# Side-chain replacements in a nanobody against a nucleotidyltransferase family protein

The target is a nucleotidyltransferase family protein: MNQSLENQLVTLIEADVWMLSILDIVRDLSLADCWIGAGFVRNKVWDVLHNINRTPLNDIDIIYFDRSKATKEQDLEIETQLKSLYPSLNWSVKNQARMHLRNGHTAYATCKEAISYWPETATAIAVQRSATHDIKCLAPYGLEDLFALLVQPTPDFDIAQYQERICTKAWNITWNLLAIKTGDHKNP

The starting nanobody, numbered sequentially along the chain: QVQLQESGGGLVQPGGSLRLSCAASGRIPSKNLMSWFRQAPGKEREFVAVATQGNKYTFYADSVQGRFTVSRDDAKNTVYLQMNSLKPEDTAVYYCAIRQVSPSGILLIYWGQGTQVTVSA

In silico complex, binder last:
């Protein structure tokens, strides 16, 4: 029996009714190439490895890819719908077909490509629940850093922006076992 | 101050087994993580396995899943790595690590000096 880190993550998510309920809400939006990423996945694994209860999320980060209606207004409309139905959650909806202009990148082809530019390898992770109820995972840089509690930038992310971000986020207050790479060390 | 003493490395043929152990001495707070990493020549140190307190959760890198088992004996402050079905690509220096937090809230990561595992025909 072969149990990859992806399968180990899926097992954690399948045991978490709260995460499953949110994944079901997002699946029912029927958006193309649609995932929940960033803190939704990252914080779950960090909570587990710190042996603490679920920490609050600032946002539920929904991403999708649809060239046919790639406007900020469409994303805000979906957010408003979600907020009217589920007001206790902070929804963020971003069509990745339009995000390259804001980020100064060439156009993305998929959500997987888009998240490869996210700030940290542990953040560049997204999950979905399929119509057949399977949990699927995107992790362009794998899951090893996440499960090793290593926080480091993705290869092309600007180091100065990364350093400002880790300072502002102050993740070590909540997750005090994280090893946060500041850019001072080439090796961990 | 925590000191880590690794043991159990050595030379083994493919398909063989080794058991690494790493004993920690000094003050170990109840909230900690014990993990194993490895570094092959010319490569970066990579994650192998992690165990939470009481072995409540254990996770493994894809390359070792199903072959390696991490466990900890919290009464002895010791973490083990049982390595089965060893392959030449498992050849590396293996490091244990303990992550904990000082009374003032500062992350402390202690590393062992490493133990060599060599798998060769």
């Amino acid at each position: 029996m072969n149990q990859s880190l992806e399968n180990q993550l899926v097992t954690l998510i399948e045991a978490d009714v709260w995460m499953l309920s949110i994944l079901d809400i997002v699946r029912d939006l029927s958006l193309a190439d649609c995932w929940i990423g960033a803190g939704f996945v990252r914080n779950k694994v960090w909570d587990v490895l710190h042996n603490i209860n679920r920490t609050p999320l600032n946002d539920i980060d929904i991403i999708y890819f649809d060239r046919s209606k790639a406007t900020k207004e469409q994303d805000l409309e979906i957010e408003t719908q979600l907020k009217s139905l589920y007001p206790s959650l902070n929804w963020s909806v971003k069509n990745q077909a339009r995000m390259h202009l804001r980020n100064g990148h060439t156009a993305y082809a998929t959500c997987k490509e888009a998240i490869s530019y996210w700030p940290e390898t542990a953040t560049a992770i997204a999950v979905q629940r399929s119509a057949t109820h399977d949990i699927k995972c995107l992790a362009p840089y794998g899951l090893e850093d996440l499960f090793a509690l290593l926080v480091q930038p993705t290869p092309d992310f600007d180091i100065a922006q990364y350093q400002e971000r880790i300072c502002t986020k102050a993740w070590n207050i909540t997750w005090n076992l994280l090893a946060i790479k500041t850019g001072d060390h080439k090796n961990p | 101050q925590v000191q880590l003493q690794e043991s159990g490395g050595g030379l083994v043929q493919p398909g063989g087994s080794l058991r690494l152990s790493c004993a920690a001495s000094g003050r170990i707070p109840s909230k900690n993580l014990m993990s194993w990493f490895r570094q092959a020549p010319g490569k970066e140190r990579e994650f192998v396995a992690v165990a939470t307190q009481g072995n409540k959760y254990t996770f493994y890198a894809d390359s070792v899943q199903g072959r390696f088992t991490v466990s900890r004996d919290d009464a002895k402050n010791t973490v083990y790595l049982q390595m089965n079905s060893l392959k030449p690509e498992d050849t590396a220096v293996y490091y244990c690590a303990i992550r904990q937090v000082s009374p003032s809230g500062i992350l402390l990561i202690y590393w062992g000096q490493g133990t060599q595992v060599t798998v060769s025909a």

All structures and binding changes here are computed predictions, unconfirmed by measurement.

## 1. Y57G

In the Y57G mutant, predicted recognition of the target is poorer. The binder's Y57, in CDR2, lies against target L12 and V48, whereas glycine keeps no lasting contact. Binder K31 also loses touch with target H50. Removing the ring probably uncovers a hydrophobic patch, and the starting design remains the incumbent.

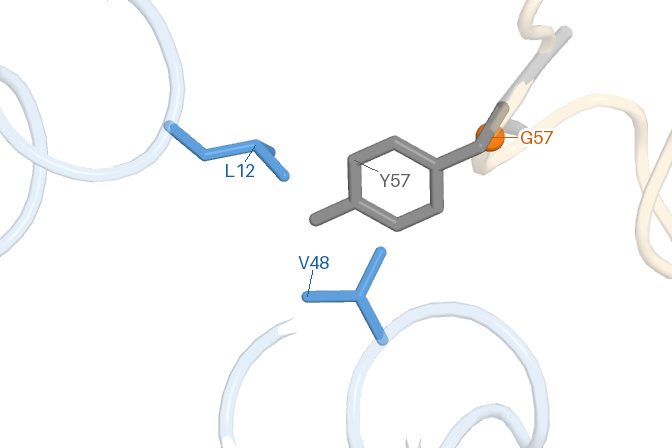
Y57G beside target L12 and V48, with the old side chain gray, the new one orange and target residues blue. Each close-up shows one of several predicted models, with close polar atoms joined by dashes; the discussion ignores those that don't recur across predictions.

## 2. R99Q

After R99Q, the binder is predicted to bind tighter. In CDR3, R99 hydrogen-bonds to the backbone of target A148, L149 and L177 and leans on L149. Glutamine keeps only the bond to L177, so the contacts alone don't explain the gain. One possibility is that a neutral amide costs less to bury among these leucines than a long, charged side chain. Q99 is carried forward.

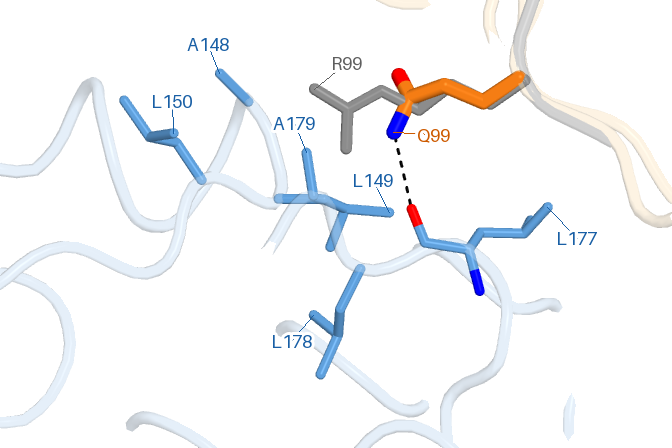
R99Q near target A148, L149, L150 and L177 to A179.

## 3. L33W

Against the incumbent, the L33W mutant loses heavily on predicted affinity. The binder's L33, in CDR1, rests on target L149, but with tryptophan the complex cannot be modelled reliably. The indole may simply be too large for this spot. Leucine stays.

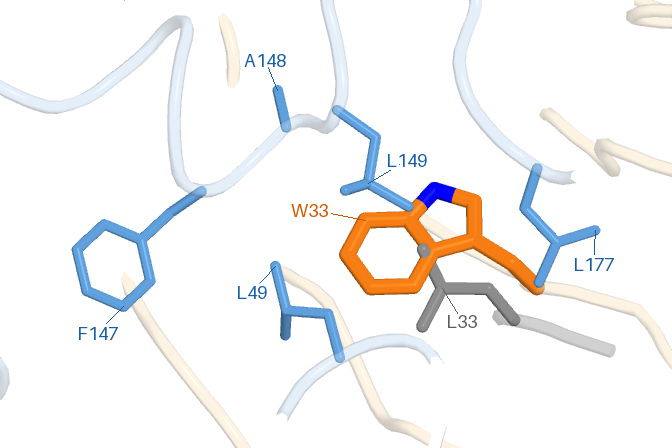
L33W among target L49, F147, A148, L149 and L177.

## 4. N32G

With N32G, modelled recognition is much poorer. This CDR1 position only grazes target L177 with either residue, yet the binder settles differently: its K31 leaves target H50 and L177, while its L33 picks up target L49. Asparagine may help hold the loop in a shape that flexible glycine cannot maintain. N32 is retained.

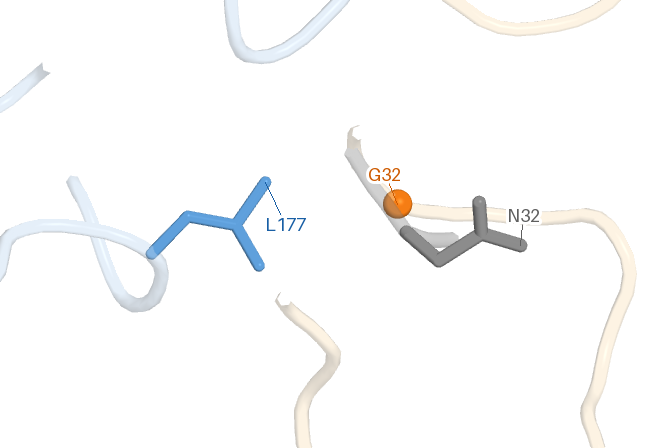
N32G next to target L177.

## 5. V50L

After V50L, the binder is expected to bind far more loosely. Valine and leucine at this CDR2 position both meet target L49, so the contacts offer no explanation. Leucine is longer and branches farther from the backbone, which could strain a close fit. The incumbent keeps valine.

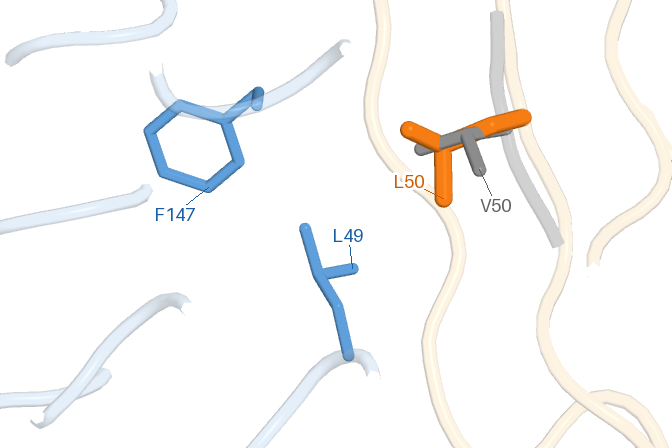
V50L facing target L49 and F147.

## 6. T58P+I109L

The T58P+I109L mutant loses to the incumbent on predicted affinity. Position 58, in CDR2, brushes target Q8 before and after. In CDR3, I109 has a faint contact with target A179 that leucine does not sustain, and binder framework residue F37 trades target A148 for L150. Proline could disturb the backbone, or leucine could fit less well, but the effects can't be separated. Neither replacement is kept.

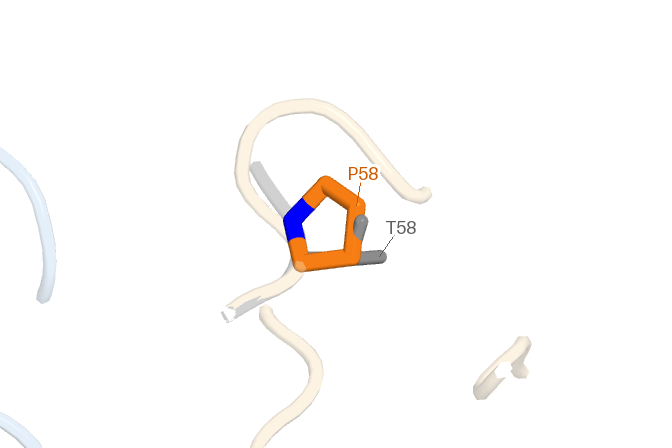
T58P, with no target residue close enough to be drawn.

## 7. F59L

In the F59L mutant, predicted recognition is far poorer. The binder's F59, in CDR2, nestles among target Q8, L12, V48, L49 and F147, and with leucine no trustworthy binding arrangement emerges. Hydrophobicity alone seems insufficient here: the broad, flat ring probably spans this cluster in a way leucine can't. F59 stays.

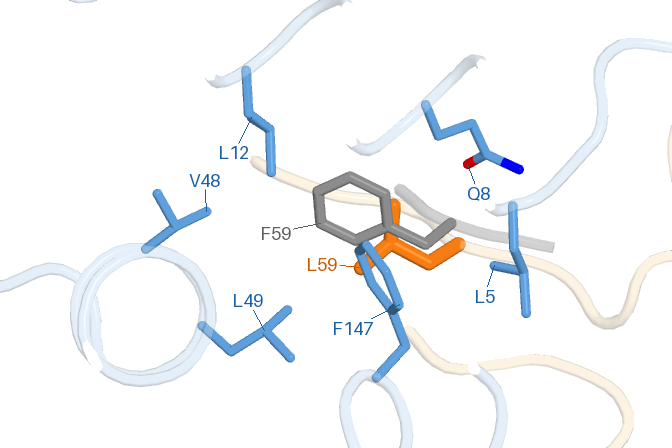
F59L surrounded by target L5, Q8, L12, V48, L49 and F147.

## 8. T52K

After T52K, the binder is predicted to bind much more loosely. The compact T52 of CDR2 sits against target L49, while the lysine mutant cannot be placed on the target with confidence. A long, charged side chain plausibly has neither room nor a suitable partner here. The incumbent is unchanged.

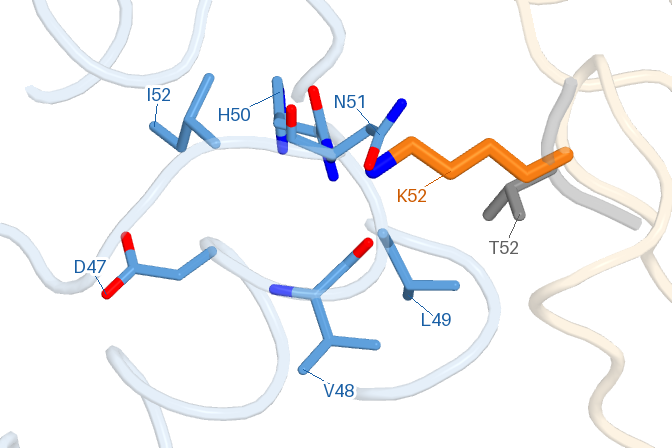
T52K, laid onto the earlier design's pose, beside target residues D47 to I52.

## 9. Y57H

Against the incumbent, the Y57H mutant wins on predicted affinity. Histidine keeps tyrosine's contact with target V48 and gives up L12. Around target N51, binder T52 and the backbone of binder Q53 gain hydrogen bonds, while binder K56 swaps its hydrogen bond for simple contact. Binder F37 loses target A148.

Taken with Y57G, this suggests that covering V48 matters and that a smaller ring lets CDR2 settle better against N51. H57 joins Q99 in the incumbent.

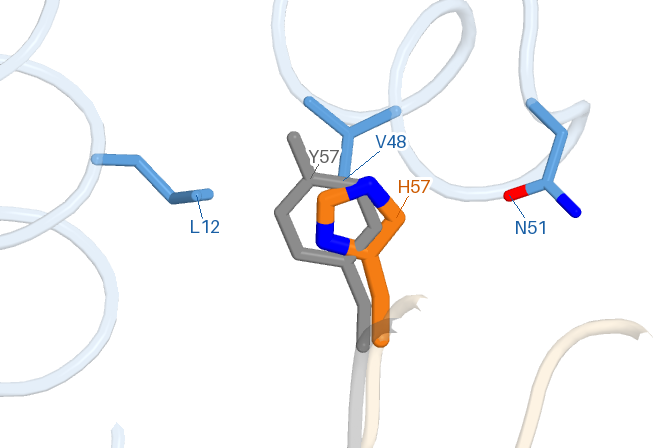
Y57H near target L12, V48 and N51.

## 10. V101P

With V101P, computed recognition is better. Valine at this CDR3 position touches target N176, and proline reaches L177 as well. Binder Q99 gains hydrogen bonds to the backbone of target A148 and L149 and a contact with A179, although binder L107 lets go of L177. Proline restricts the backbone, so it may hold the loop where glutamine can bond most fully. P101 is carried forward.

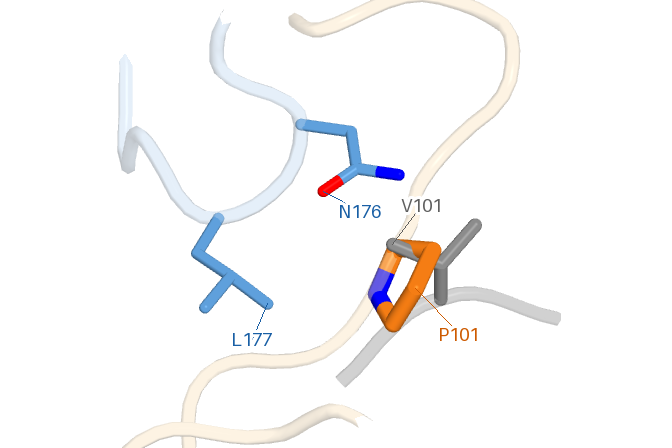
V101P against target N176 and L177.

## 11. I109T

After I109T, the binder is expected to bind far more loosely. In the incumbent, the binder's I109 now sits firmly on target A179, which threonine only skims. Both residues are beta-branched, so the likely problem is the smaller, more polar side chain on a nonpolar surface. The replacement is dropped.

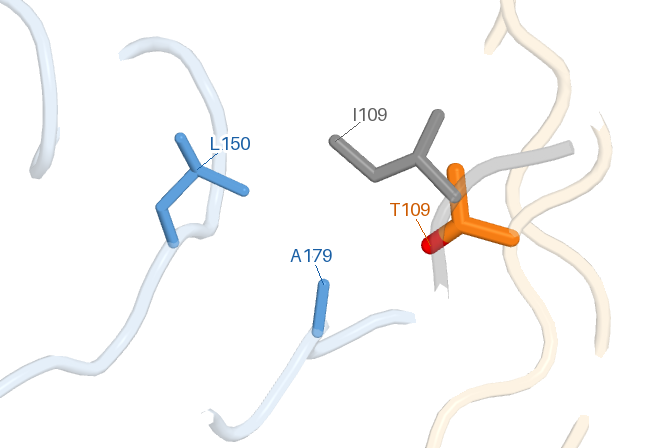
I109T beside target L150 and A179.

## 12. L33S

The L33S mutant loses to the incumbent on predicted affinity. Leucine's contact with target L149 gives way to glancing ones with L149 and L177, and a new contact between binder F37 and target A148 does not make up for it. With serine apparently too small and polar, and tryptophan too bulky, this position seems to suit a medium hydrophobic residue. L33 stays.

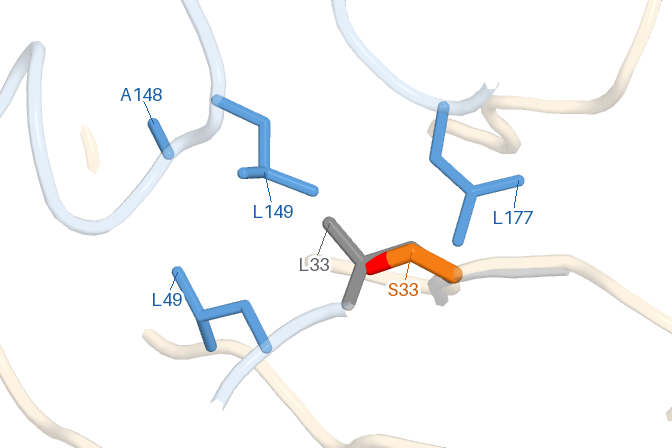
L33S near target L49, A148, L149 and L177.

## 13. L107Y

In the L107Y mutant, predicted recognition is essentially intact. The binder's L107, in CDR3, lightly touches target A179 and I180. Tyrosine lies against both and against target N172, to which it also hydrogen-bonds, and binder Q65 gains target N2. The added contacts bring no clear benefit, perhaps because the new bond merely replaces one to water. The incumbent keeps leucine.

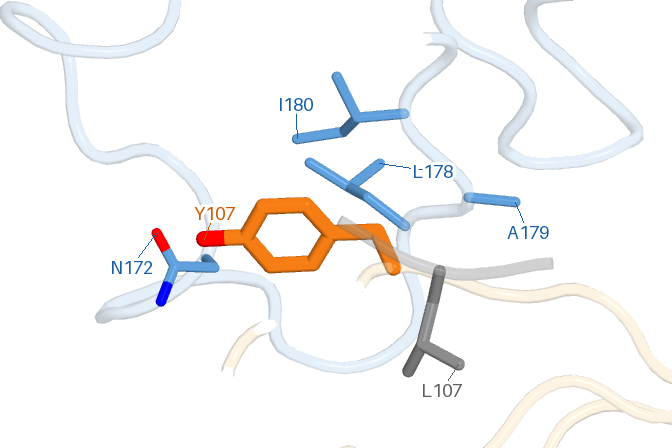
L107Y alongside target N172, L178, A179 and I180.

## 14. V50L

After V50L, this time alongside H57, Q99 and P101, the binder is again predicted to bind far more loosely. Its V50 makes only light contact with target L49 and F147, yet leucine leaves no dependable model of the complex. A loss in both backgrounds points to limited space, and shows that light contact need not mean room to grow. Valine is retained.

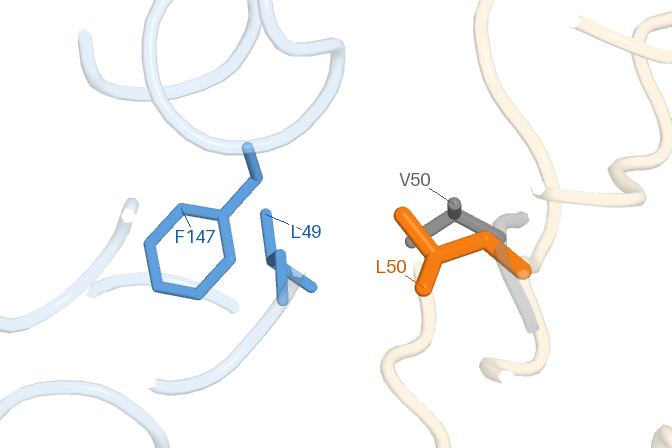
V50L in the later background, near target L49 and F147.

## 15. Q99R

Against the incumbent, the Q99R reversion loses by a wide margin on predicted affinity. Arginine makes the same hydrogen bonds to the backbone of target A148, L149 and L177 but lacks glutamine's contact with A179. Binder F37, F47 and K56 lose target L150, E144 and N51, respectively, while binder T52 gains a contact with target N51 and binder L107 regains L177.

Since the bonding partners match, arginine's bulk or charge is the likelier cause, in agreement with mutant 2. Q99 stays.

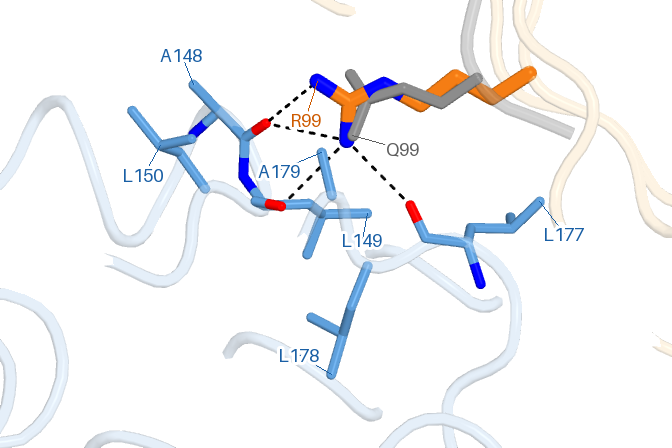
Q99R near target A148 to L150 and L177 to A179.

## 16. G105W

With G105W, modelled recognition is about the same. Glycine at this CDR3 position skirts target N172 and I180, and tryptophan only brushes N172, while binder L107 gains target L178. The large ring probably points mostly into solvent. The incumbent keeps glycine.

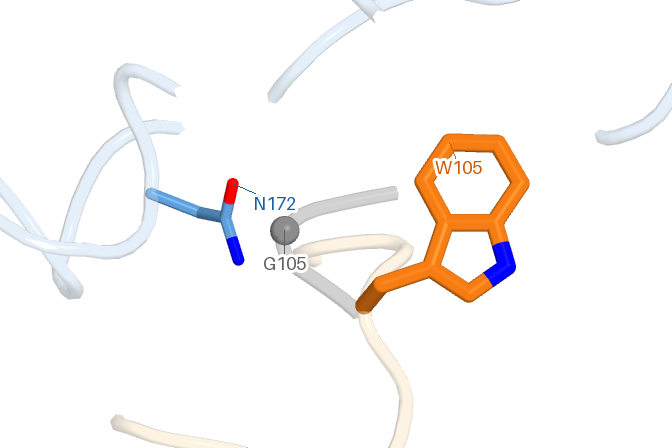
G105W near target N172.

## 17. T52S+I109F

After T52S+I109F, the binder is predicted to bind tighter. Serine preserves threonine's contact with target L49 and its hydrogen bond to target N51. Phenylalanine keeps target A179 and extends to L150, which binder F37 releases. Binder L33 also gains target L49, and binder F47 gains target F147.

A larger nonpolar surface at 109 would fit the loss seen with I109T, but neither replacement is tested alone, so the gain belongs to the pair. Both are kept.

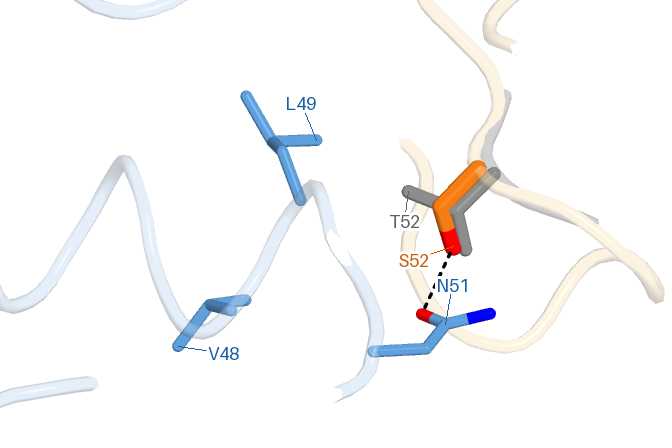
T52S beside target V48, L49 and N51.

## What this target wants

The best design overall is T52S+Y57H+R99Q+V101P+I109F, with a confidently modelled interface and far better predicted binding than the start.

Its sequence: QVQLQESGGGLVQPGGSLRLSCAASGRIPSKNLMSWFRQAPGKEREFVAVASQGNKHTFYADSVQGRFTVSRDDAKNTVYLQMNSLKPEDTAVYYCAIQQPSPSGILLFYWGQGTQVTVSA

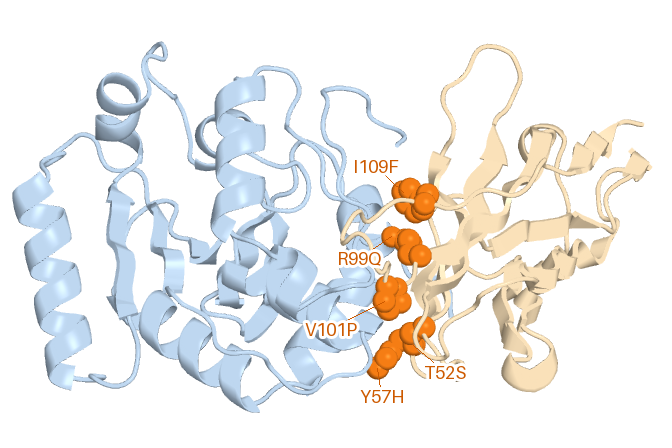
The final complex, with the target pale blue, the binder pale orange and side chains that differ from the start as orange spheres.

The predictions favor closely fitted hydrophobic contact around target L12, V48, L49, F147 and L149. On the binder, that means phenylalanine at 59, leucine at 33 and valine at 50. Next to these, they favor histidine at 57 over target V48, and a small hydroxyl side chain at 52 that can bond to target N51. Binder K31, F47, Y60, D62 and Q65 also contact the target, but their preferences are untested.

In CDR3, the models prefer neutral glutamine at 99 to bond with the backbone of target A148, L149 and L177, and proline at 101 against target N176 and L177. Position 109 appears to need a sizeable nonpolar side chain over target A179, with phenylalanine favored in combination with S52. Large aromatics at 105 or 107 are tolerated without predicted gain.

The predictions argue against extra bulk at binder positions 33 and 50, long charged side chains at 52 and 99, glycine at 32 or 57, leucine at 59, and small polar residues at 33 or 109.